Client: What sequences are we starting from?

Consultant: The target is a NadR/Ttd14 AAA domain-containing protein from Chloroflexota, possibly just one domain of it: MTSSDTRYEIRDTSGEGRQPRMVDRPLITDHRPPATVLPLRIAVVGPCASGKSTLVAALRAAGYEARHPAQEHSYVPDMWRRLVDPDVLIYLDLSHEAYQQRRPKDDAGPDYLAMQRERLAHARAHADLVVDTSGMTAEAVRAYVLAALA

The starting binder is a nanobody: QVQLQESGGGLVQAGGSLTLSCAVSGLTSSNFSMGWFRQAPGKEREFVAAIVWSSGTTYYTDSVKGRFTISRDNAKNTVFLQMNSLKPEDTAVYYCAAFSLRRDYYGNRLQSLDYWGQGTQVTVSS

Co-folded model of the target and the binder:
């Protein structure tokens, strides 16, 4: 099983060597919840071209259980919650101008992002972190989010 | 209201040093991070360094490791960026940011806080 394949240089300390061993089934011992075994579940949502896939990859490399449900295309307002049920919800935003810079051959007008934002409204209202990615590199977004999570 | 006050920018020759500082006021919690980002003309804003306030854990982008040091003064809610061995490529507007995840006492999610300073110009001449 391949371990994390991170290229992220914000922190160079690898994780602690906490490895729960496979134990015999003792009658009285393993009911204590292992606070450090389950990674935080993270959902990343946002309009198209906001950088969701890139951030999810970085979060997985850092040891989080991250997904990016396609809330921007869903008529179910809280699909993000039903599919992921995350511990942390991250909303990545961008301006129409930033969309055009990232997708220069796409001729979608401002109404395209407006429709997506309407579908994202429930998620945005419940987000633990909202990051305007307009004018930010993917590295800057990643670093901002990882520092906020720590 | 939360306010960020940057200082310390200026013009410096390559190989020189500058110290930036950023004081935050109006935050009522120690559960936040502070960081520095920079933006050169015509480029996107990029990450430089960050510090997690509670733990003191630091992060740096690769191009500044070994040259820049982020530190904090807990009593004054102030972060510093010591910049040594400056290069023309470090020329940019440097922005301070303060940010956190938020939950209320009962664990209900609140919208996150993120605050940015106005920026301070650093110009490194050859």
């Amino acid at each position: 099983m391949t371990s994390s394949d991170t290229r992220y240089e914000i922190r160079d300390t690898s994780g602690e060597g906490r490895q729960p061993r496979m134990v015999d089934r003792p009658l009285i011992t393993d009911h204590r919840p292992p606070a450090t075994v389950l990674p935080l579940r993270i959902a990343v949502v946002g309009p198209c071209a906001s950088g969701k896939s890139t951030l999810v990859a970085a979060l997985r490399a850092a040891g989080y259980e991250a997904r990016h449900p396609a809330q921007e295309h869903s008529y179910v307002p809280d699909m993000w919650r039903r599919l992921v049920d995350p511990d942390v919800l991250i909303y990545l935003d961008l301006s129409h101008e930033a969309y055009q810079q990232r997708r220069p051959k796409d001729d979608a007008g401002p109404d395209y992002l407006a429709m997506q934002r309407e579908r994202l409204a429930h998620a945005r209202a419940h987000a633990d972190l909202v990051v305007d990615t307009s004018g930010m590199t993917a590295e800057a977004v990643r670093a901002y989010v990882l520092a906020a999570l720590a | 209201q939360v306010q960020l006050q940057e200082s310390g920018g200026g013009l410096v020759q390559a190989g020189g040093s500058l110290t930036l500082s950023c004081a935050v006021s109006g935050l009522t919690s120690s559960n936040f991070s502070m960081g520095w980002f920079r933006q050169a003309p015509g480029k996107e804003r990029e990450f430089v360094a960050a510090i997690v306030w509670s733990s003191g854990t630091t992060y740096y982008t690769d191009s500044v490791k070994g040259r820049f040091t982020i530190s904090r003064d807990n009593a004054k809610n102030t972060v510093f960026l010591q910049m040594n061995s400056l290069k023309p490529e470090d020329t940019a507007v440097y922005y301070c940011a303060a940010f956190s995840l938020r939950r209320d006492y009962y664990g209900n999610r609140l919208q996150s806080l993120d605050y940015w300073g106005q920026g301070t110009q650093v110009t490194v001449s050859s």

Client: Where does it sit?

Consultant: Against the target's last helix, around Ala140, Ala143, Tyr144, Ala147 and Ala148. The binder's Phe37, Phe47 and Phe99 cover that hydrophobic face, while its CDR3 reaches target Asp128 and Leu129. Numbering is sequential along each chain, not by an antibody scheme. All structures and outcomes here are computed, not measured.

Client: What does Tyr59 to Arg do in the binder's CDR2?

Consultant: It is predicted to bind worse than the start. The tyrosine lies against target Ala147, and with arginine no reliable pose emerges. A flexible, charged side chain is probably a poor cover for that small nonpolar patch.

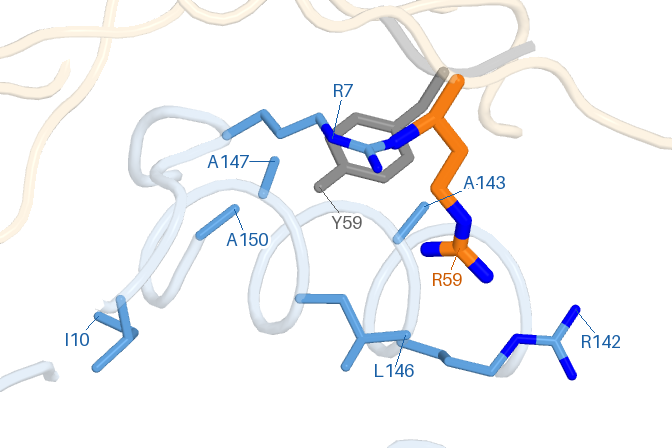
Tyr59 to Arg near target Ala143, Leu146 and Ala147, with the old side chain gray, the new one orange and target residues blue. Here and below, any dashes link polar atoms that lie close in one sampled model; the text follows the consensus of the predictions, so the two can differ.

Client: And Gln111 to Lys, in CDR3?

Consultant: That mutation is computed to be unfavorable. Neither residue keeps a steady hold on the target. The pose moves and binder Leu101 picks up target Val88, but the contacts don't explain the setback.

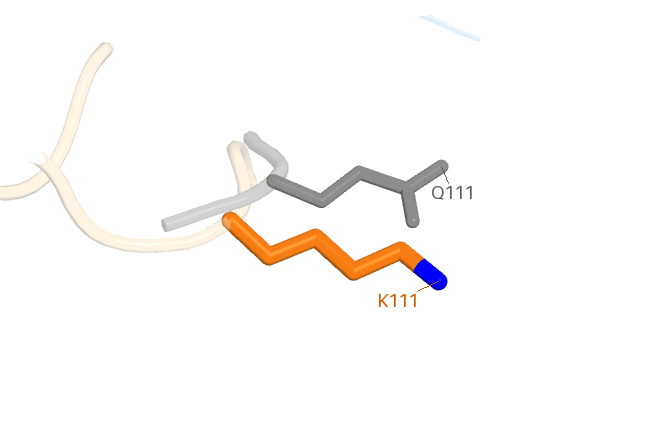
Gln111 to Lys, with the old binder laid onto the new pose and no target residue close enough to draw.

Client: How about Tyr59 to Glu with Leu101 to Thr, in CDR2 and CDR3?

Consultant: This mutant is predicted to bind far worse than the start, with no dependable pose. Originally Tyr59 covers target Ala147, and Leu101 nestles against target Asp128, Leu129 and Ala148. Both replacements offer less nonpolar surface, and either could be responsible.

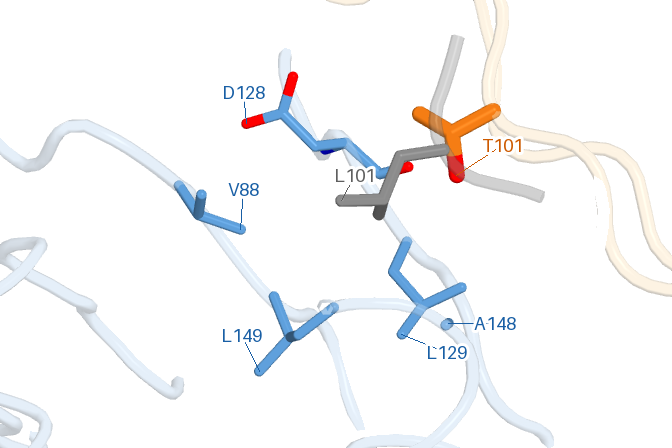
Leu101 to Thr, laid onto the earlier pose near target Asp128, Leu129 and Ala148.

Client: What about Leu110 to Tyr with Ser112 to Ala, both in CDR3?

Consultant: The pair is predicted to boost binding and becomes the best design so far. Ser112 only grazes target Asp128, and neither new residue has a lasting contact. In the shifted pose, though, binder Arg102 hydrogen-bonds to the backbone of target Ala127, and binder Tyr105 meets target Leu40. The effect may come through loop shape, and this mutant can't separate the two mutations.

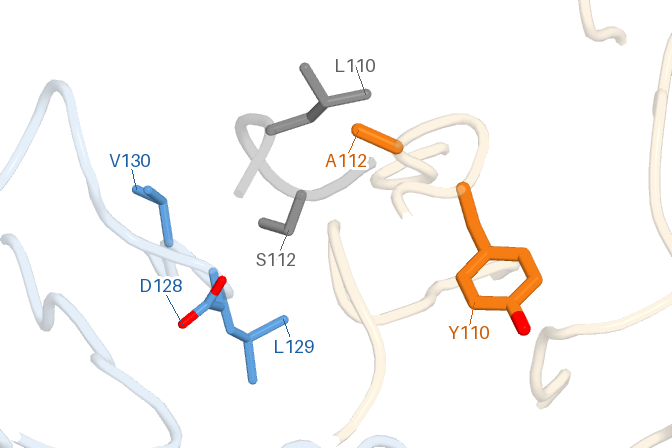
Leu110 to Tyr and Ser112 to Ala, with target Asp128, Leu129 and Val130.

Client: On that design, what does Ser33 to Arg do in CDR1?

Consultant: It is computed to be favorable, so Arg33 is carried forward. Serine touches target Ala147 and hydrogen-bonds to its backbone. Arginine bonds to the backbones of Ala147, Ala148 and Ala150, and lies against the first two. A helix end exposes carbonyl oxygens, which plausibly suit a long, positively charged hydrogen-bond donor. As the pose adjusts, binder Tyr59 gains target Ala150 and binder Arg102 bonds to the backbone of target Ala125, while Tyr105 leaves Leu40.

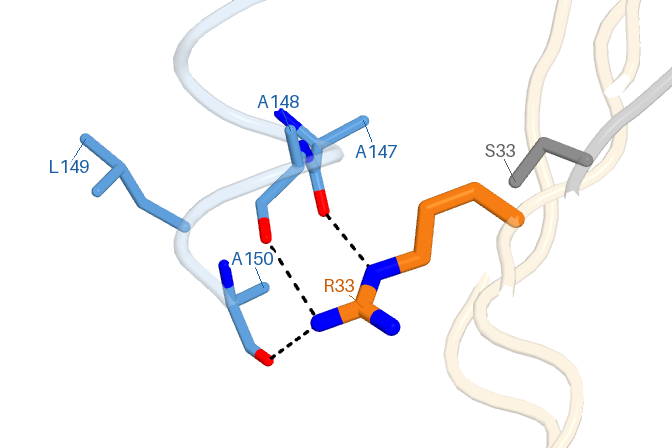
Ser33 to Arg beside target Ala147, Ala148, Leu149 and Ala150.

Client: What happens with Leu101 to Asn?

Consultant: It is predicted to diminish binding sharply against the best design so far. The leucine now sits among target Asp128, Leu129, Ala148 and Leu149, whereas the mutant finds no trustworthy pose. Asparagine is similar in size but polar, which suggests that this spot needs hydrophobic character.

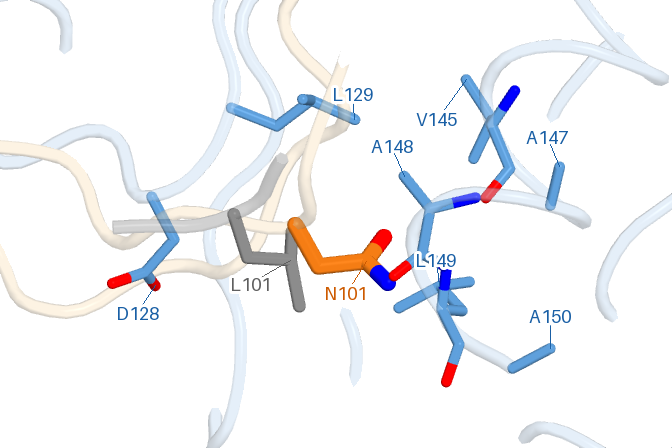
Leu101 to Asn, laid onto the earlier pose near target Leu129, Ala148 and Leu149.

Client: And Ala112 to Ser, restoring the original residue?

Consultant: That is computed to be strongly unfavorable. Ala112 has no steady target contact, yet serine leaves the pose uncertain. So alanine matters in this background, perhaps for loop conformation, though the contacts give no reason.

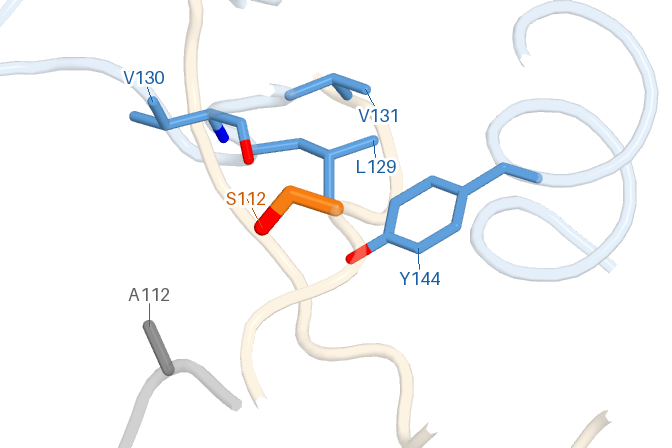
Ala112 to Ser, laid onto the earlier pose near target Leu129, Val130 and Tyr144.

Client: How does Leu101 to Val with Arg102 to Gln fare?

Consultant: Far worse binding is predicted, and no convincing pose forms. In the best design so far, Arg102 bonds to the backbones of target Ala125, Ala127 and Asp128 and rests against Asp128. Glutamine gives up charge and reach, while valine may fall short of leucine's neighbors. The loss can't be assigned to either alone.

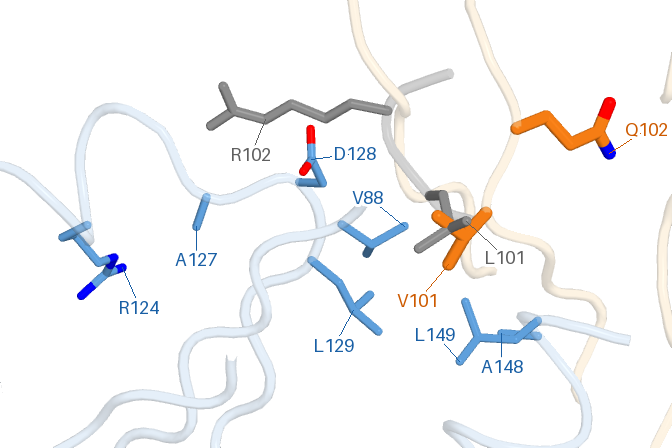
Leu101 to Val and Arg102 to Gln near target Ala127, Asp128, Leu129 and Leu149.

Client: What about Leu101 to Gln with Asp104 to Gly, also in CDR3?

Consultant: This mutant is predicted to bind much worse, without a settled pose. Asp104 has no regular target partner, but glycine could loosen the loop. Glutamine would also bring a polar amide to the target's Leu129 and Leu149.

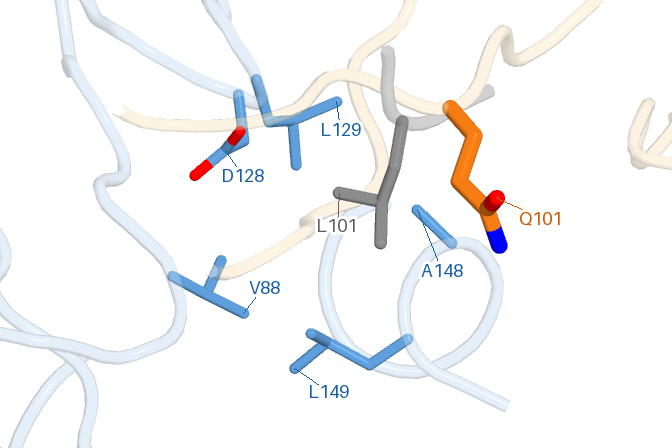
Leu101 to Gln, laid onto the earlier pose near target Val88, Leu129 and Leu149.

Client: And Leu113 to Ile, further along CDR3?

Consultant: It is computed to be highly unfavorable. Leucine only brushes target Tyr144, yet isoleucine yields no reliable pose. Branching nearer the backbone might disturb the loop, but so light a contact doesn't explain the result.

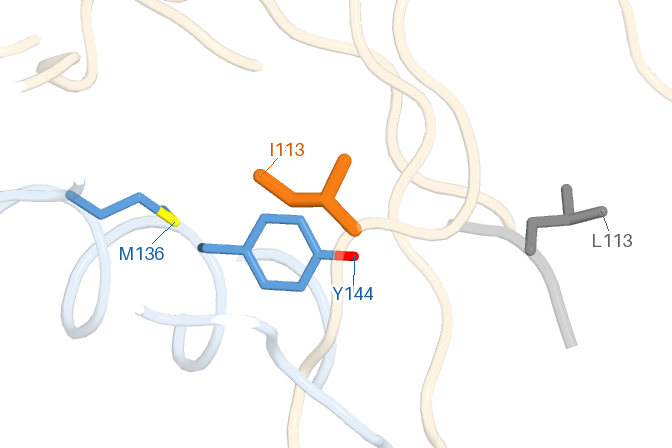
Leu113 to Ile, laid onto the earlier pose near target Met136 and Tyr144.

Client: What does Leu101 to Phe do?

Consultant: The mutation is predicted to diminish binding greatly, and the pose becomes doubtful. Phenylalanine is hydrophobic too, so the space by target Leu129, Ala148 and Leu149 seems to select for size and shape as well.

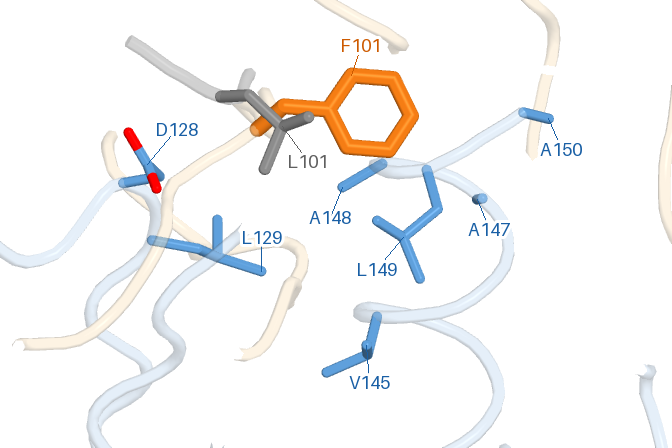
Leu101 to Phe, laid onto the earlier pose near target Leu129, Ala148 and Leu149.

Client: How about Tyr106 to Ile, in CDR3?

Consultant: This one is predicted to bind better and becomes the best design so far. Tyrosine skims target Arg21, Met22 and Arg25, while isoleucine makes no steady contact. The pose shifts and binder Tyr105 regains target Leu40, so the benefit may lie in letting that neighbor settle.

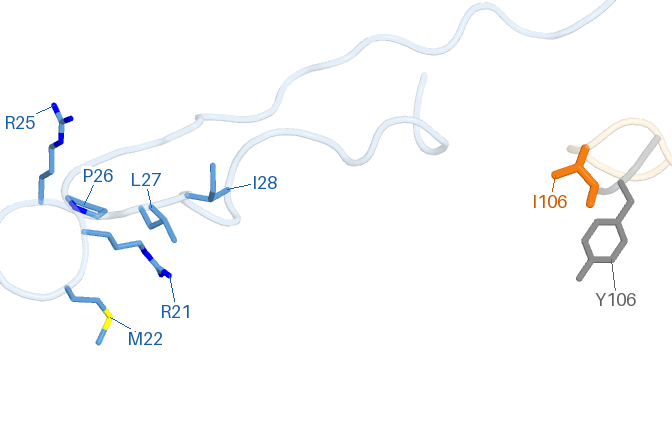
Tyr106 to Ile near target Arg21, Met22 and Arg25.

Client: What about Arg33 to Ser with Tyr105 to Arg?

Consultant: Together they are computed to be unfavorable. Serine keeps only target Ala147, giving up the backbone bonds to Ala148 and Ala150. Arg105 just grazes target Leu149, where tyrosine rested on Leu40. Binder Leu101 gains target Asp128 in the altered pose, apparently too little to compensate. Either loss could matter.

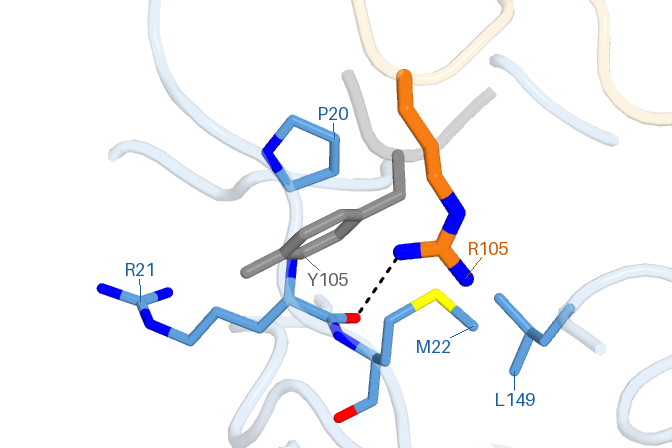
Tyr105 to Arg near target Arg21, Met22 and Leu149, with the old binder laid onto the new pose.

Client: And Leu101 to Val with Tyr105 to Leu?

Consultant: That mutant is predicted to bind far worse, with no credible pose. In the best design so far, Leu101 touches target Leu129, Ala148 and Leu149, and Tyr105 touches Leu40. Both replacements are hydrophobic but smaller, so poorer filling at either site is a possible cause.

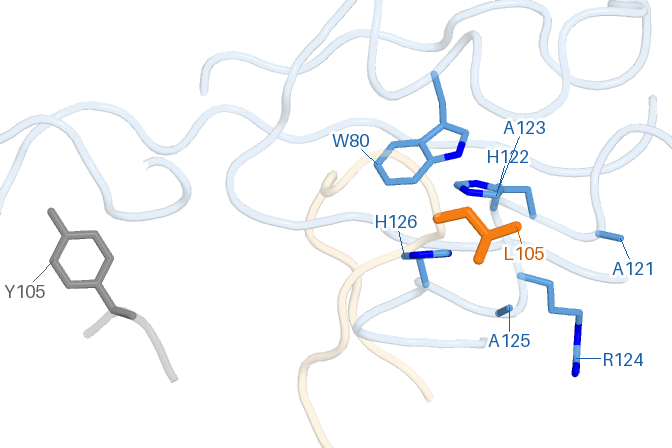
Tyr105 to Leu, laid onto the earlier pose near target His122, Arg124 and Ala125.

Client: What do Phe99 to Trp and Ser100 to Asn do in CDR3?

Consultant: They are predicted to boost binding, and both are kept. Phenylalanine lies across target Tyr144, Ala147 and Ala148. In a shifted pose, tryptophan concentrates on Tyr144 and hydrogen-bonds to its backbone, which phenylalanine's ring cannot do. Asn100, like serine, only brushes target Asp128 and Leu129. The new bond is a plausible explanation, but neither mutation appears alone.

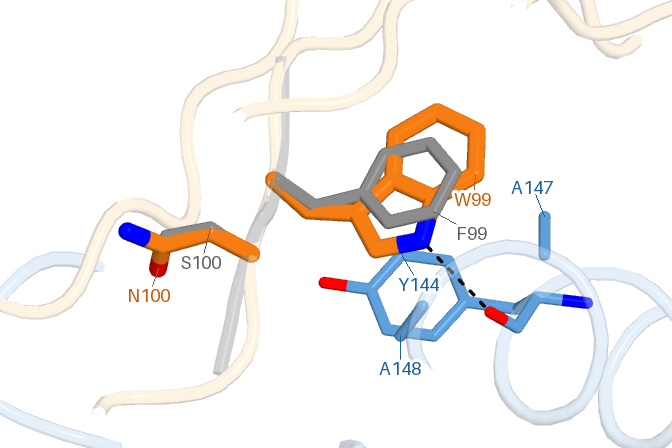
Phe99 to Trp and Ser100 to Asn by target Tyr144, Ala147 and Ala148, with the old binder laid onto the new pose.

Client: Which design comes out best overall?

Consultant: That one, carrying Arg33, Trp99, Asn100, Ile106, Tyr110 and Ala112. It is predicted to bind far better than the start, with a confidently modelled interface.

Its sequence is: QVQLQESGGGLVQAGGSLTLSCAVSGLTSSNFRMGWFRQAPGKEREFVAAIVWSSGTTYYTDSVKGRFTISRDNAKNTVFLQMNSLKPEDTAVYYCAAWNLRRDYIGNRYQALDYWGQGTQVTVSS

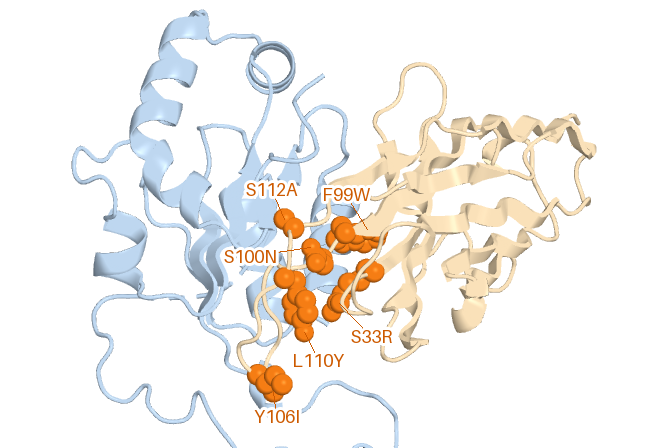
The whole final complex, with the target pale blue, the binder pale orange and side chains that differ from the start as orange spheres.

Client: So what does this target want from a binder?

Consultant: The predictions favor aromatic cover for its last helix: binder Phe37 and Phe47 over Ala140, Trp99 and Trp116 against Tyr144, and Tyr59 on Ala150. They also favor hydrogen bonds to exposed target backbone, from Arg33 at the helix end, Arg45 at Gly135 and Thr137, and Arg102 at Asp128. Binder Arg103 adds a salt bridge to Asp128, and Asp114 bonds to Tyr144. Of these positions, the framework ones, 103 and 114 are never varied.

Binder position 101 appears to need leucine, fitted among target Val88, Leu129 and Leu149. Asparagine and phenylalanine are each computed to be unfavorable there, as is every double mutant that replaces it. Binder Tyr105 suits target Val37 and Leu40 and bonds to the backbone of Leu149.

The predictions argue against charge at binder position 59, and against assuming that CDR3 residues with little contact are free to change: Lys111, Ser112 and Ile113 are each predicted to diminish binding.